The starting design is a 77-residue minibinder that lays two helices against an alkaline serine protease from Verrucomicrobiae.

Target sequence: MDNRPTPTPAPWISPAEAAEALRTGTGRGVRIAVLDSGIDWRHYWLRRLKRAGDVVVRQEEGRLVGAPGKGEDVFGHGTAVAWIIHSLAPEAEIMSIRVLDEGNHARSEIICEGAEQALDHGAHILNCSFGARLRQQVLMFKSWTDRAYLEQRHVVAACNNEDFRRPEWPGDFTSVITVNMVSDVPPDALVANQPGALVEFAALGVGLRVPWLDGRWAIRTGSSFAAPRVTALLARLLSVFPGLSPWEAKSLLLRVARPAGDFTAPEPEPVPHPGMGFPAPGPAMPAFGAASPDTGAGQRIP

Starting binder: PLIKKSDKPLTDEEFIKFLYESVDFVESLPENVKMFKKEGDNDEEDLEEFIEFMISLLKNFIEDVKDVSKRKFGIKL

In silico complex, binder last:
Amino acid sequence: MDNRPTPTPAPWISPAEAAEALRTGTGRGVRIAVLDSGIDWRHYWLRRLKRAGDVVVRQEEGRLVGAPGKGEDVFGHGTAVAWIIHSLAPEAEIMSIRVLDEGNHARSEIICEGAEQALDHGAHILNCSFGARLRQQVLMFKSWTDRAYLEQRHVVAACNNEDFRRPEWPGDFTSVITVNMVSDVPPDALVANQPGALVEFAALGVGLRVPWLDGRWAIRTGSSFAAPRVTALLARLLSVFPGLSPWEAKSLLLRVARPAGDFTAPEPEPVPHPGMGFPAPGPAMPAFGAASPDTGAGQRIP
Amino acid sequence: PLIKKSDKPLTDEEFIKFLYESVDFVESLPENVKMFKKEGDNDEEDLEEFIEFMISLLKNFIEDVKDVSKRKFGIKL
Repeated sequence: MDNRPTPTPAPWISPAEAAEALRTGTGRGVRIAVLDSGIDWRHYWLRRLKRAGDVVVRQEEGRLVGAPGKGEDVFGHGTAVAWIIHSLAPEAEIMSIRVLDEGNHARSEIICEGAEQALDHGAHILNCSFGARLRQQVLMFKSWTDRAYLEQRHVVAACNNEDFRRPEWPGDFTSVITVNMVSDVPPDALVANQPGALVEFAALGVGLRVPWLDGRWAIRTGSSFAAPRVTALLARLLSVFPGLSPWEAKSLLLRVARPAGDFTAPEPEPVPHPGMGFPAPGPAMPAFGAASPDTGAGQRIP
Repeated sequence: PLIKKSDKPLTDEEFIKFLYESVDFVESLPENVKMFKKEGDNDEEDLEEFIEFMISLLKNFIEDVKDVSKRKFGIKL
């Protein structure tokens, strides 16, 4: 038995200090890769966003490569995700990695190359507002999620919208920060799910008014819109405490997350007038909410 | 654009989708004004940029209407 006094450990970041970073951080010095359908850089509501690059995965000479993108979003989802991050972490640098097509769908090899491109370009956080369920696709995702972990890069992912107990990846990897959706919390709330829940975090993701293609605003629901809120909060944390490992950052977030009931509900949005006699808007919503196993967007029950 | 560029005539289903998208587009225009007002401390240069943005949205929509008129009804507006 060793009776020598142990050295006093260096001070560790307290829950109060982490919570303060979540309130006051700006994302300065943090590079976020948005792996999605692209980002419309010409969108007015993104005019002050700090751009860090635009990559499209394409096949050249028999291999997948990242090529310069043209600042386009082929679906709308990526533009909404980028806007959410920018609204909450305005000093963060955002890079577009287009891996989803105009149906909001991707091949796993495209996603994997996009993730490698994000890491090669120095991303601190990869935002993955998608998920895959096929077991053979899961093992393909392990290579870059392990690389991210070992290189001290962070991965944030949406969970399955219909049933968070049905595993989707990359979100179901324990090294990944996985996000479910809730309603009636502030846009910057970091929510702890109920005790015993498999998905540890939630954020506002229901009935969101977000920018979309062609300068429009759309009402959207999905864990894919909740995940970027946690990405932005993580960027705030990293802007105050740079160099946190994925393990350290996730541990701090777990300690400061609070049940949904601890938050004041946001002010309600005006409802559309129902008496217009036209078909319901949002034809892209069913495709988005019925996305393939490679995306986190899903259907909602009532 | 609310509709893919093409030389092909529109189907009835594509036309109905365009009408649906058009209503959604028009109903979303006030949200841009609401968000601009929420941004606060906008200066004259920001206002000019915002007005140009709104004008470009309307011009693009008009071009979509012209395209649909031609491809669905053979009417050149």

Every structure and effect on binding described here comes from computational prediction, with nothing measured.

On the binder's first helix, E21 and D24 form salt bridges with target R216, N32 hydrogen-bonds to target W45, W217 and the G215 backbone, and M35 and F36 cover target W45. On the second, F50 and F53 rest against target Y44, and D46 pairs with target R48. Each candidate makes substitutions in the baseline, the best binder so far.

The first candidate is L2->A + E21->A + N32->S + K34->Q. Besides the E21 salt bridge and the N32 hydrogen bonds, this involves L2, which grazes target D214 and R216, and K34, which lies near the like-charged target R209. The predicted call: worse. No reliable pose emerges, so contacts cannot show which substitution is responsible.

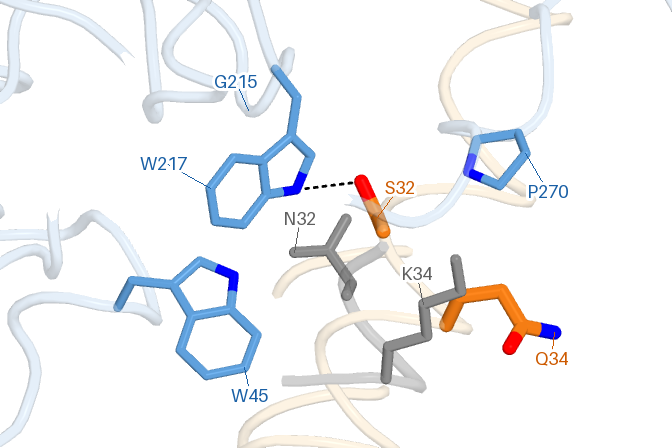
N32->S and K34->Q near target W45, G215 and W217, with old side chains gray, new ones orange and target residues blue. The close-ups each come from a single predicted structure, whose polar contacts are dashed; the description keeps to bonds found in a majority of the models.

K4->P + E31->F + F50->L + L57->Y replaces a loop lysine that brushes target E102, a glutamate paired with target R209, and second-helix residues lying on target Y44 and G215. Predicted binding after these substitutions is greatly reduced. The binder has no dependable placement, leaving the cause open.

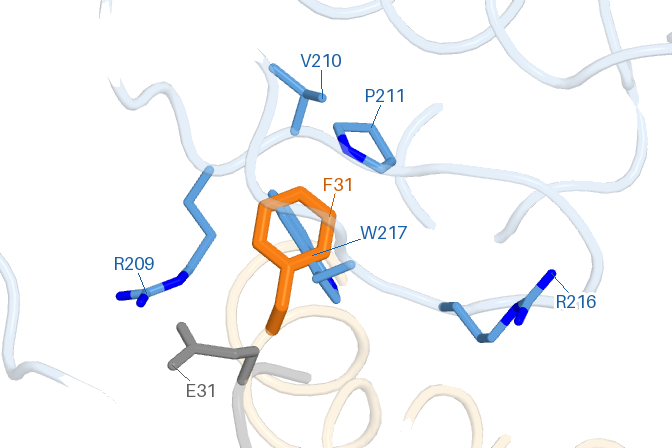
E31->F overlaid on the earlier pose, beside target R209, R216 and W217.

In E21->D + V23->I + E31->L + E49->Q, the old first-helix residues meet target R216, F278, R209 and W217, while E49 skims target Y44 and R47. With this set, the binder is expected to hold the target far less firmly. Again the pose is too uncertain to explain why.

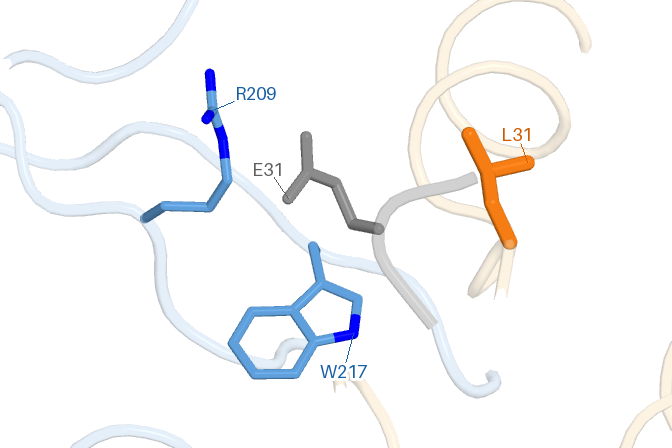
E31->L overlaid on the earlier pose, beside target R209 and W217.

E39->L + F53->W changes a first-helix glutamate resting on target W45 and a second-helix phenylalanine against target Y44 and G215. Once both are in the sequence, computed affinity is much higher, and this becomes the baseline. L39 stays on target W45. W53 spans target H43, Y44, W45 and G215 and hydrogen-bonds to the R42 backbone. The pose shifts, bringing binder D46 to target R47 and binder L57 to target D214. The larger indole plausibly fills the space between these target loops better, though this pair alone cannot assign credit.

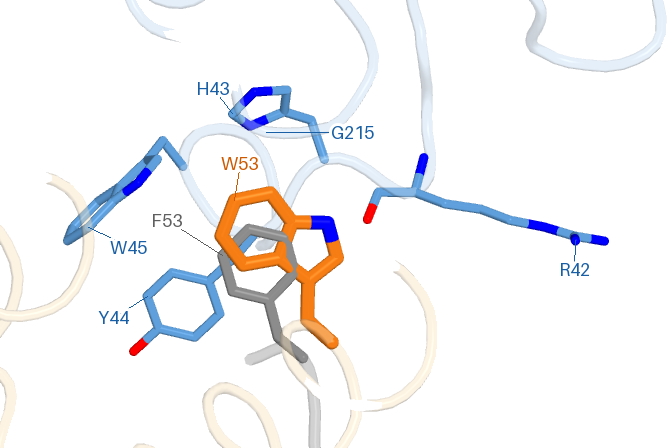
F53->W among target R42, H43, Y44, W45 and G215.

L2->E puts an acid in place of a loop leucine that now lies against target D214 and R216. All told, the variant is predicted to bind more weakly. E2 finds no lasting contact, and as the binder moves, its S28 loses a hydrogen bond to the target W217 backbone. Lost nonpolar packing and repulsion from target D214 are both plausible causes.

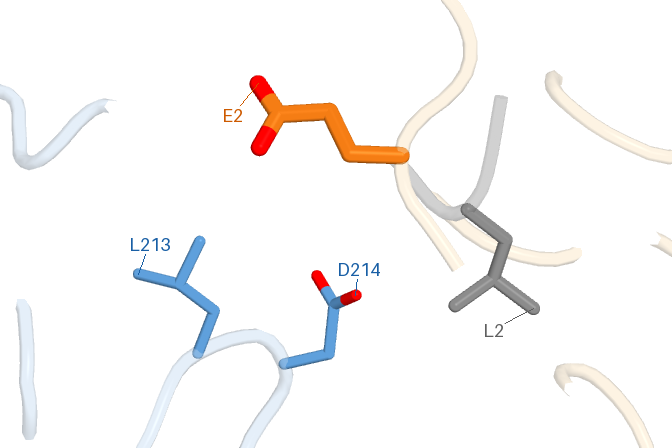
L2->E near target L213 and D214, with the old binder overlaid on the new pose.

L39->E restores glutamate where leucine sits on target W45. The modelled call: better, and it is carried forward. E39 only brushes target W45 and R47, while binder D46 gains packing and a hydrogen bond with target Y44. An acid may suit this arginine-rich edge. The baseline now differs from the start only by F53->W, which isolates tryptophan as the source of the earlier gain.

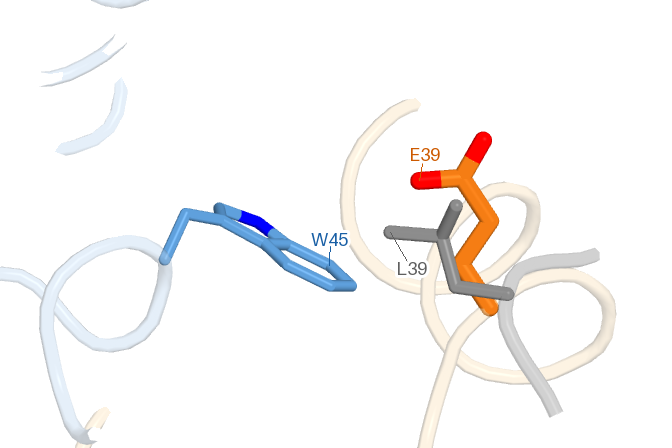
L39->E beside target W45.

E21->D + K37->I shortens the acid paired with target R216 and replaces a first-helix lysine with no stable target contact. Computed binding afterwards is essentially unchanged, so the baseline stays. D21 keeps the salt bridge, suggesting either acid can reach. Binder E39 gains a bridge to target R47, while binder D41 and D46 let go of target R48 and Y44, respectively.

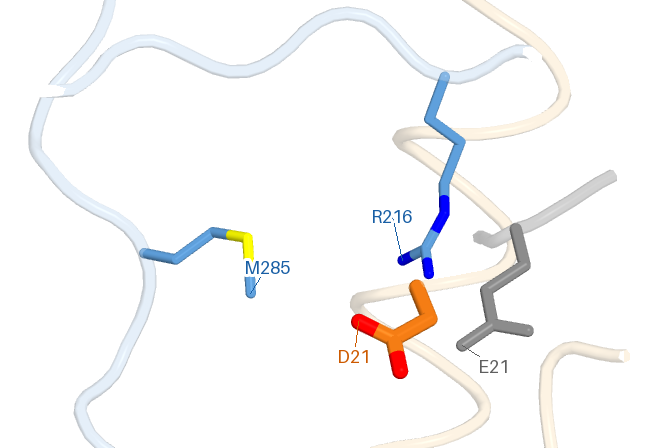
E21->D beside target R216 and M285.

In P1->A + P30->G + K37->I + D43->T, P1 grazes target D214 and the other three have no persistent target contact. With these substitutions, the binder is predicted to hold the target more firmly, and all four enter the baseline. The A1 backbone hydrogen-bonds to target D214. In the shifted pose, binder D24 and E39 bridge to target R216 and R47, while the same D41 and D46 contacts are lost as in the previous candidate. The new terminal bond may help, but no substitution is isolated.

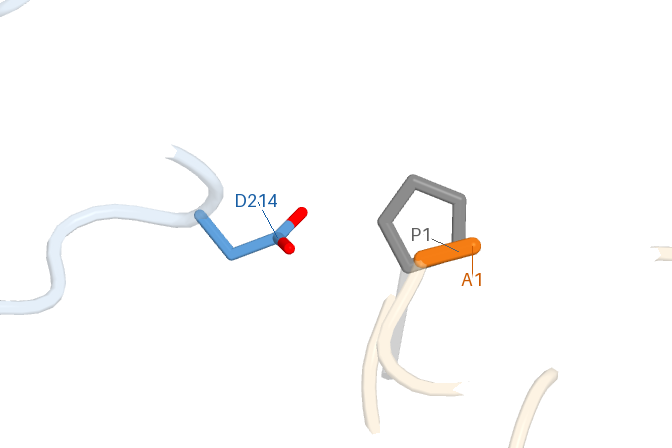
P1->A beside target D214, with the old binder overlaid on the new pose.

D46->Q + W53->Y alters the acid bridging target R47 and R48 and the indole spanning target H43, Y44, W45 and G215. Once these are in, expected affinity is far lower. Q46 makes only glancing contacts, and Y53 covers just target H43 and Y44. Binder L2 and L57 leave target D214, and binder F25 leaves target R216. Both the lost charge and the smaller ring could contribute.

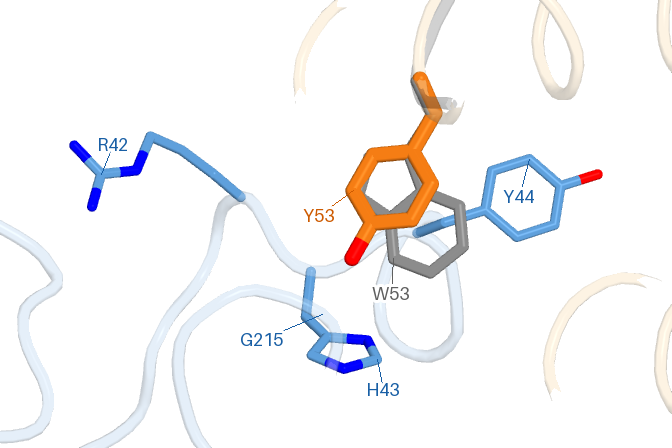
W53->Y near target R42, H43, Y44 and G215, with the old binder overlaid on the new pose.

E21->D + W53->Y combines the same ring change with a shorter partner for target R216. All told, this variant binds far more weakly in the prediction. D21 retains its bridge. Y53 hydrogen-bonds to target H43 and lies on Y44 but misses W45 and G215, and the same L2, F25 and L57 packing disappears. Since D21 appeared tolerable earlier, tyrosine is the likelier cause.

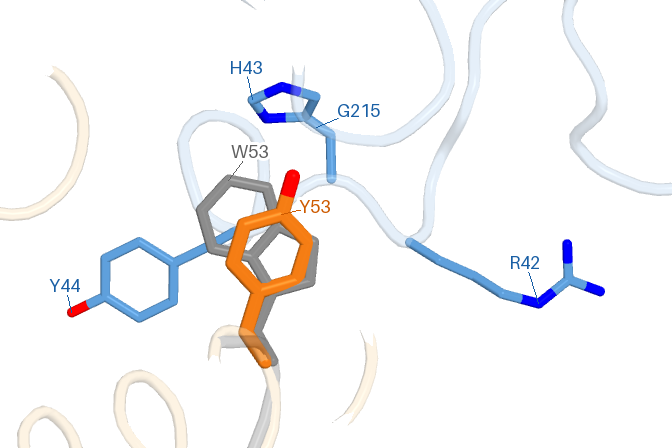
W53->Y with target R42, H43, Y44 and G215, the old binder superposed on the new pose.

W53->Q alone exchanges that loop-spanning indole for a flexible amide. The computed call: far worse. Q53 hydrogen-bonds to the target R42 and Y44 backbones but packs only against Y44, and the binder loses contacts with target D214 and R216. Hydrogen bonds apparently cannot replace the broad surface of tryptophan.

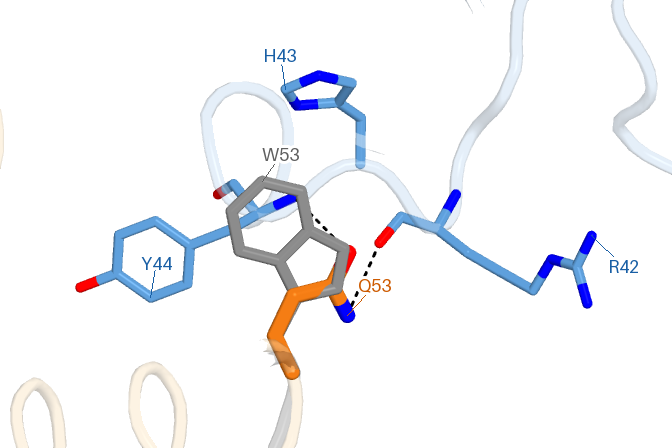
W53->Q near target R42, H43 and Y44, with the old binder overlaid on the new pose.

F25->Y + E49->N changes a first-helix ring lying on target R216 and a second-helix acid against target Y44 and R47. Modelled binding after this pair is reduced. Y25 adds packing and a backbone hydrogen bond at target D214, while N49 keeps only target Y44. Binder E21 and D24 lose their bridges to target R216, and binder L2 leaves target D214. Accommodating the hydroxyl may cost more than it returns, though N49 could share the blame.

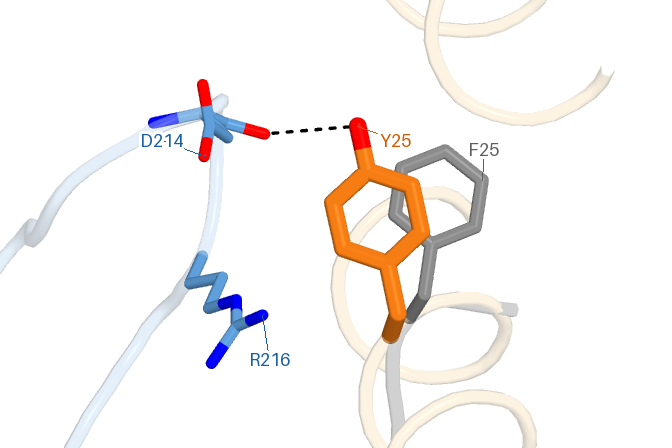
F25->Y beside target D214 and R216, with the old binder overlaid on the new pose.

I37->K + F50->T restores lysine at a position free of steady target contact and replaces a ring resting on target Y44. With both, the binder is expected to hold the target much less firmly. T50 still touches target Y44 and K37 stays uninvolved, so the contacts do not explain the drop. Threonine's smaller nonpolar surface is one possibility.

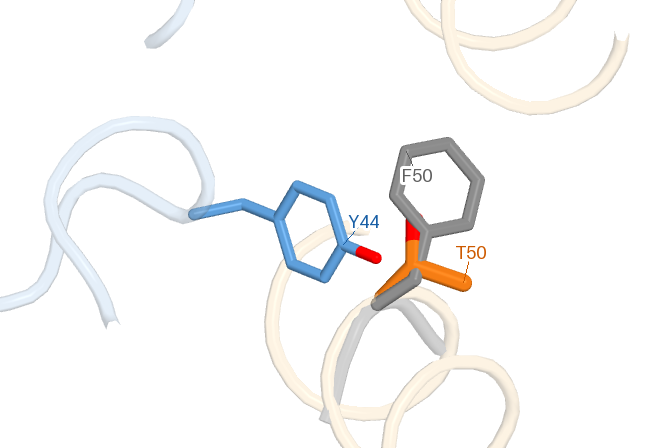
F50->T beside target Y44, with the old binder overlaid on the new pose.

F36->Y + I37->E + E39->N + E49->I involves the ring on target Y44 and W45, the noncontacting I37, and two acids that meet target R47. Once all four are in, predicted affinity is about the same, and none is kept. Y36 loses target W45 and N39 loses the salt bridge, but I49 preserves its predecessor's packing and binder F25 reaches target D214. Gains and losses may cancel.

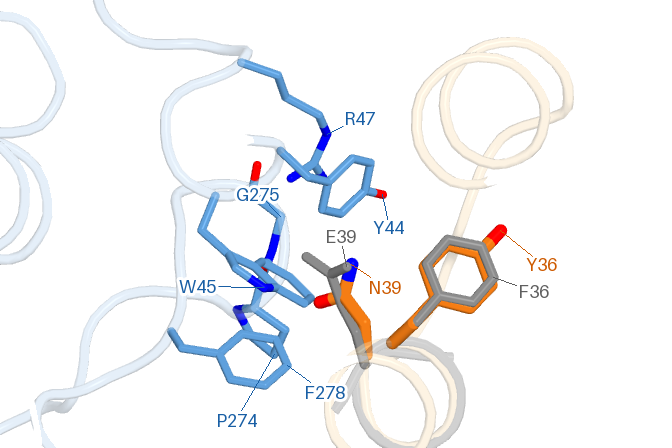
E39->N and F36->Y near target Y44, W45 and R47, with the old binder overlaid on the new pose.

E31->D + E49->G shortens an acid that skims target R209 and removes a side chain lying on target Y44 and R47. All told, the variant is modelled to bind much as the baseline does and is set aside. D31 forms a salt bridge with target R209, perhaps offsetting the packing that G49 gives up.

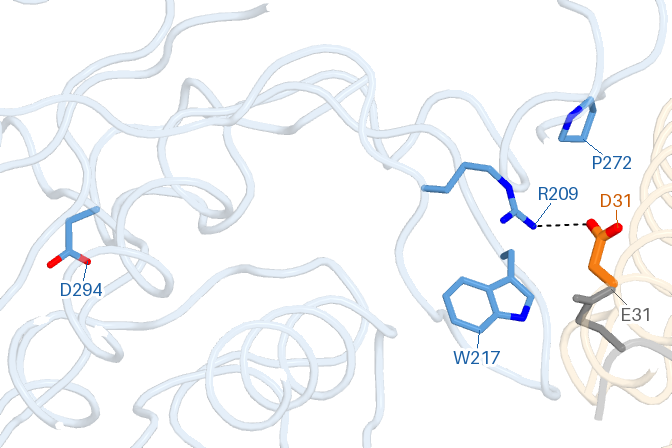
E31->D beside target R209 and W217.

E27->D + D46->E shortens a first-helix acid without a regular target partner and lengthens the one bridging target R47 and R48. The predicted call: no real difference, so the baseline stands. D27 remains uninvolved and E46 keeps both bridges, suggesting that charge matters more than length there.

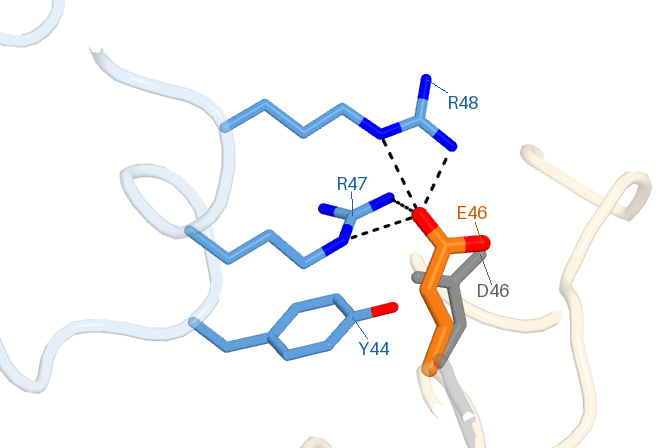
D46->E near target Y44, R47 and R48, with the old binder overlaid on the new pose.

K38->Q neutralizes a first-helix lysine with no lasting target contact. Expected binding after this substitution is about unchanged, and it is not adopted. Q38 brushes target P270, V271 and P272, probably too lightly to matter.

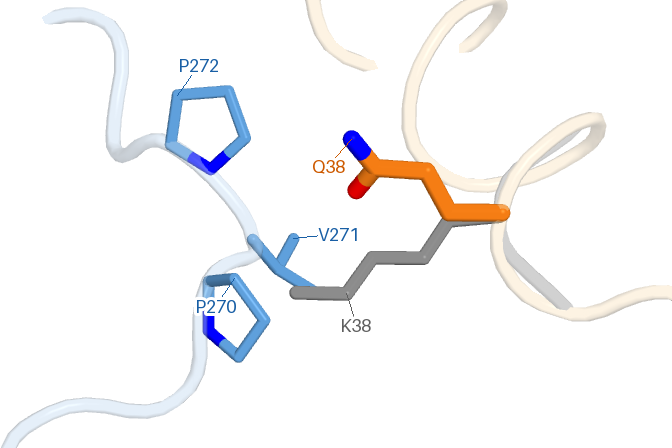
K38->Q near target P270, V271 and P272, with the old binder overlaid on the new pose.

The best design overall carries P1->A + P30->G + K37->I + D43->T + F53->W. It is predicted to bind far better than the start, with a confidently modelled interface.

Final binder: ALIKKSDKPLTDEEFIKFLYESVDFVESLGENVKMFIKEGDNTEEDLEEFIEWMISLLKNFIEDVKDVSKRKFGIKL

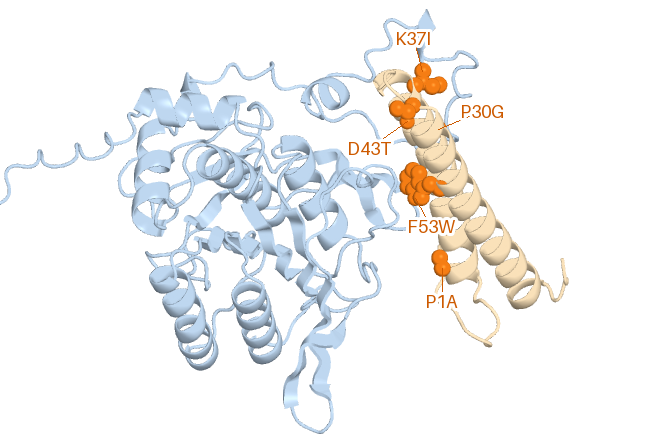
The final complex, with the target pale blue, the binder pale orange and side chains that differ from the start as orange spheres.

The predictions favor a binder that ties together two target stretches, R42 to R48 and D214 to W217. The clearest preference is tryptophan at binder position 53, which reaches both; designs with phenylalanine, tyrosine or glutamine there fare much worse. Around it, binder M35, F36, F50 and L57 supply nonpolar packing, while S28 and N32 supply hydrogen bonds, although none of these is tested alone. Near target D214 and R216, leucine is favored over glutamate at binder position 2, and the best design has A1 and F25.

Acids at binder positions 21 and 24 meet target R216, and those at 39 and 46 meet the target's R47 and R48 edge. Either acid length appears acceptable at 21 and 46, and binder positions 27, 37, 38 and 49 look comparatively permissive. The predictions argue against shrinking W53 or placing an acid at position 2 and, less certainly, against shrinking F50 or N32, neutralizing D46, or adding a hydroxyl to F25. An extra hydrogen bond seems a poor trade when it costs the packing and salt bridges around target D214 and R216.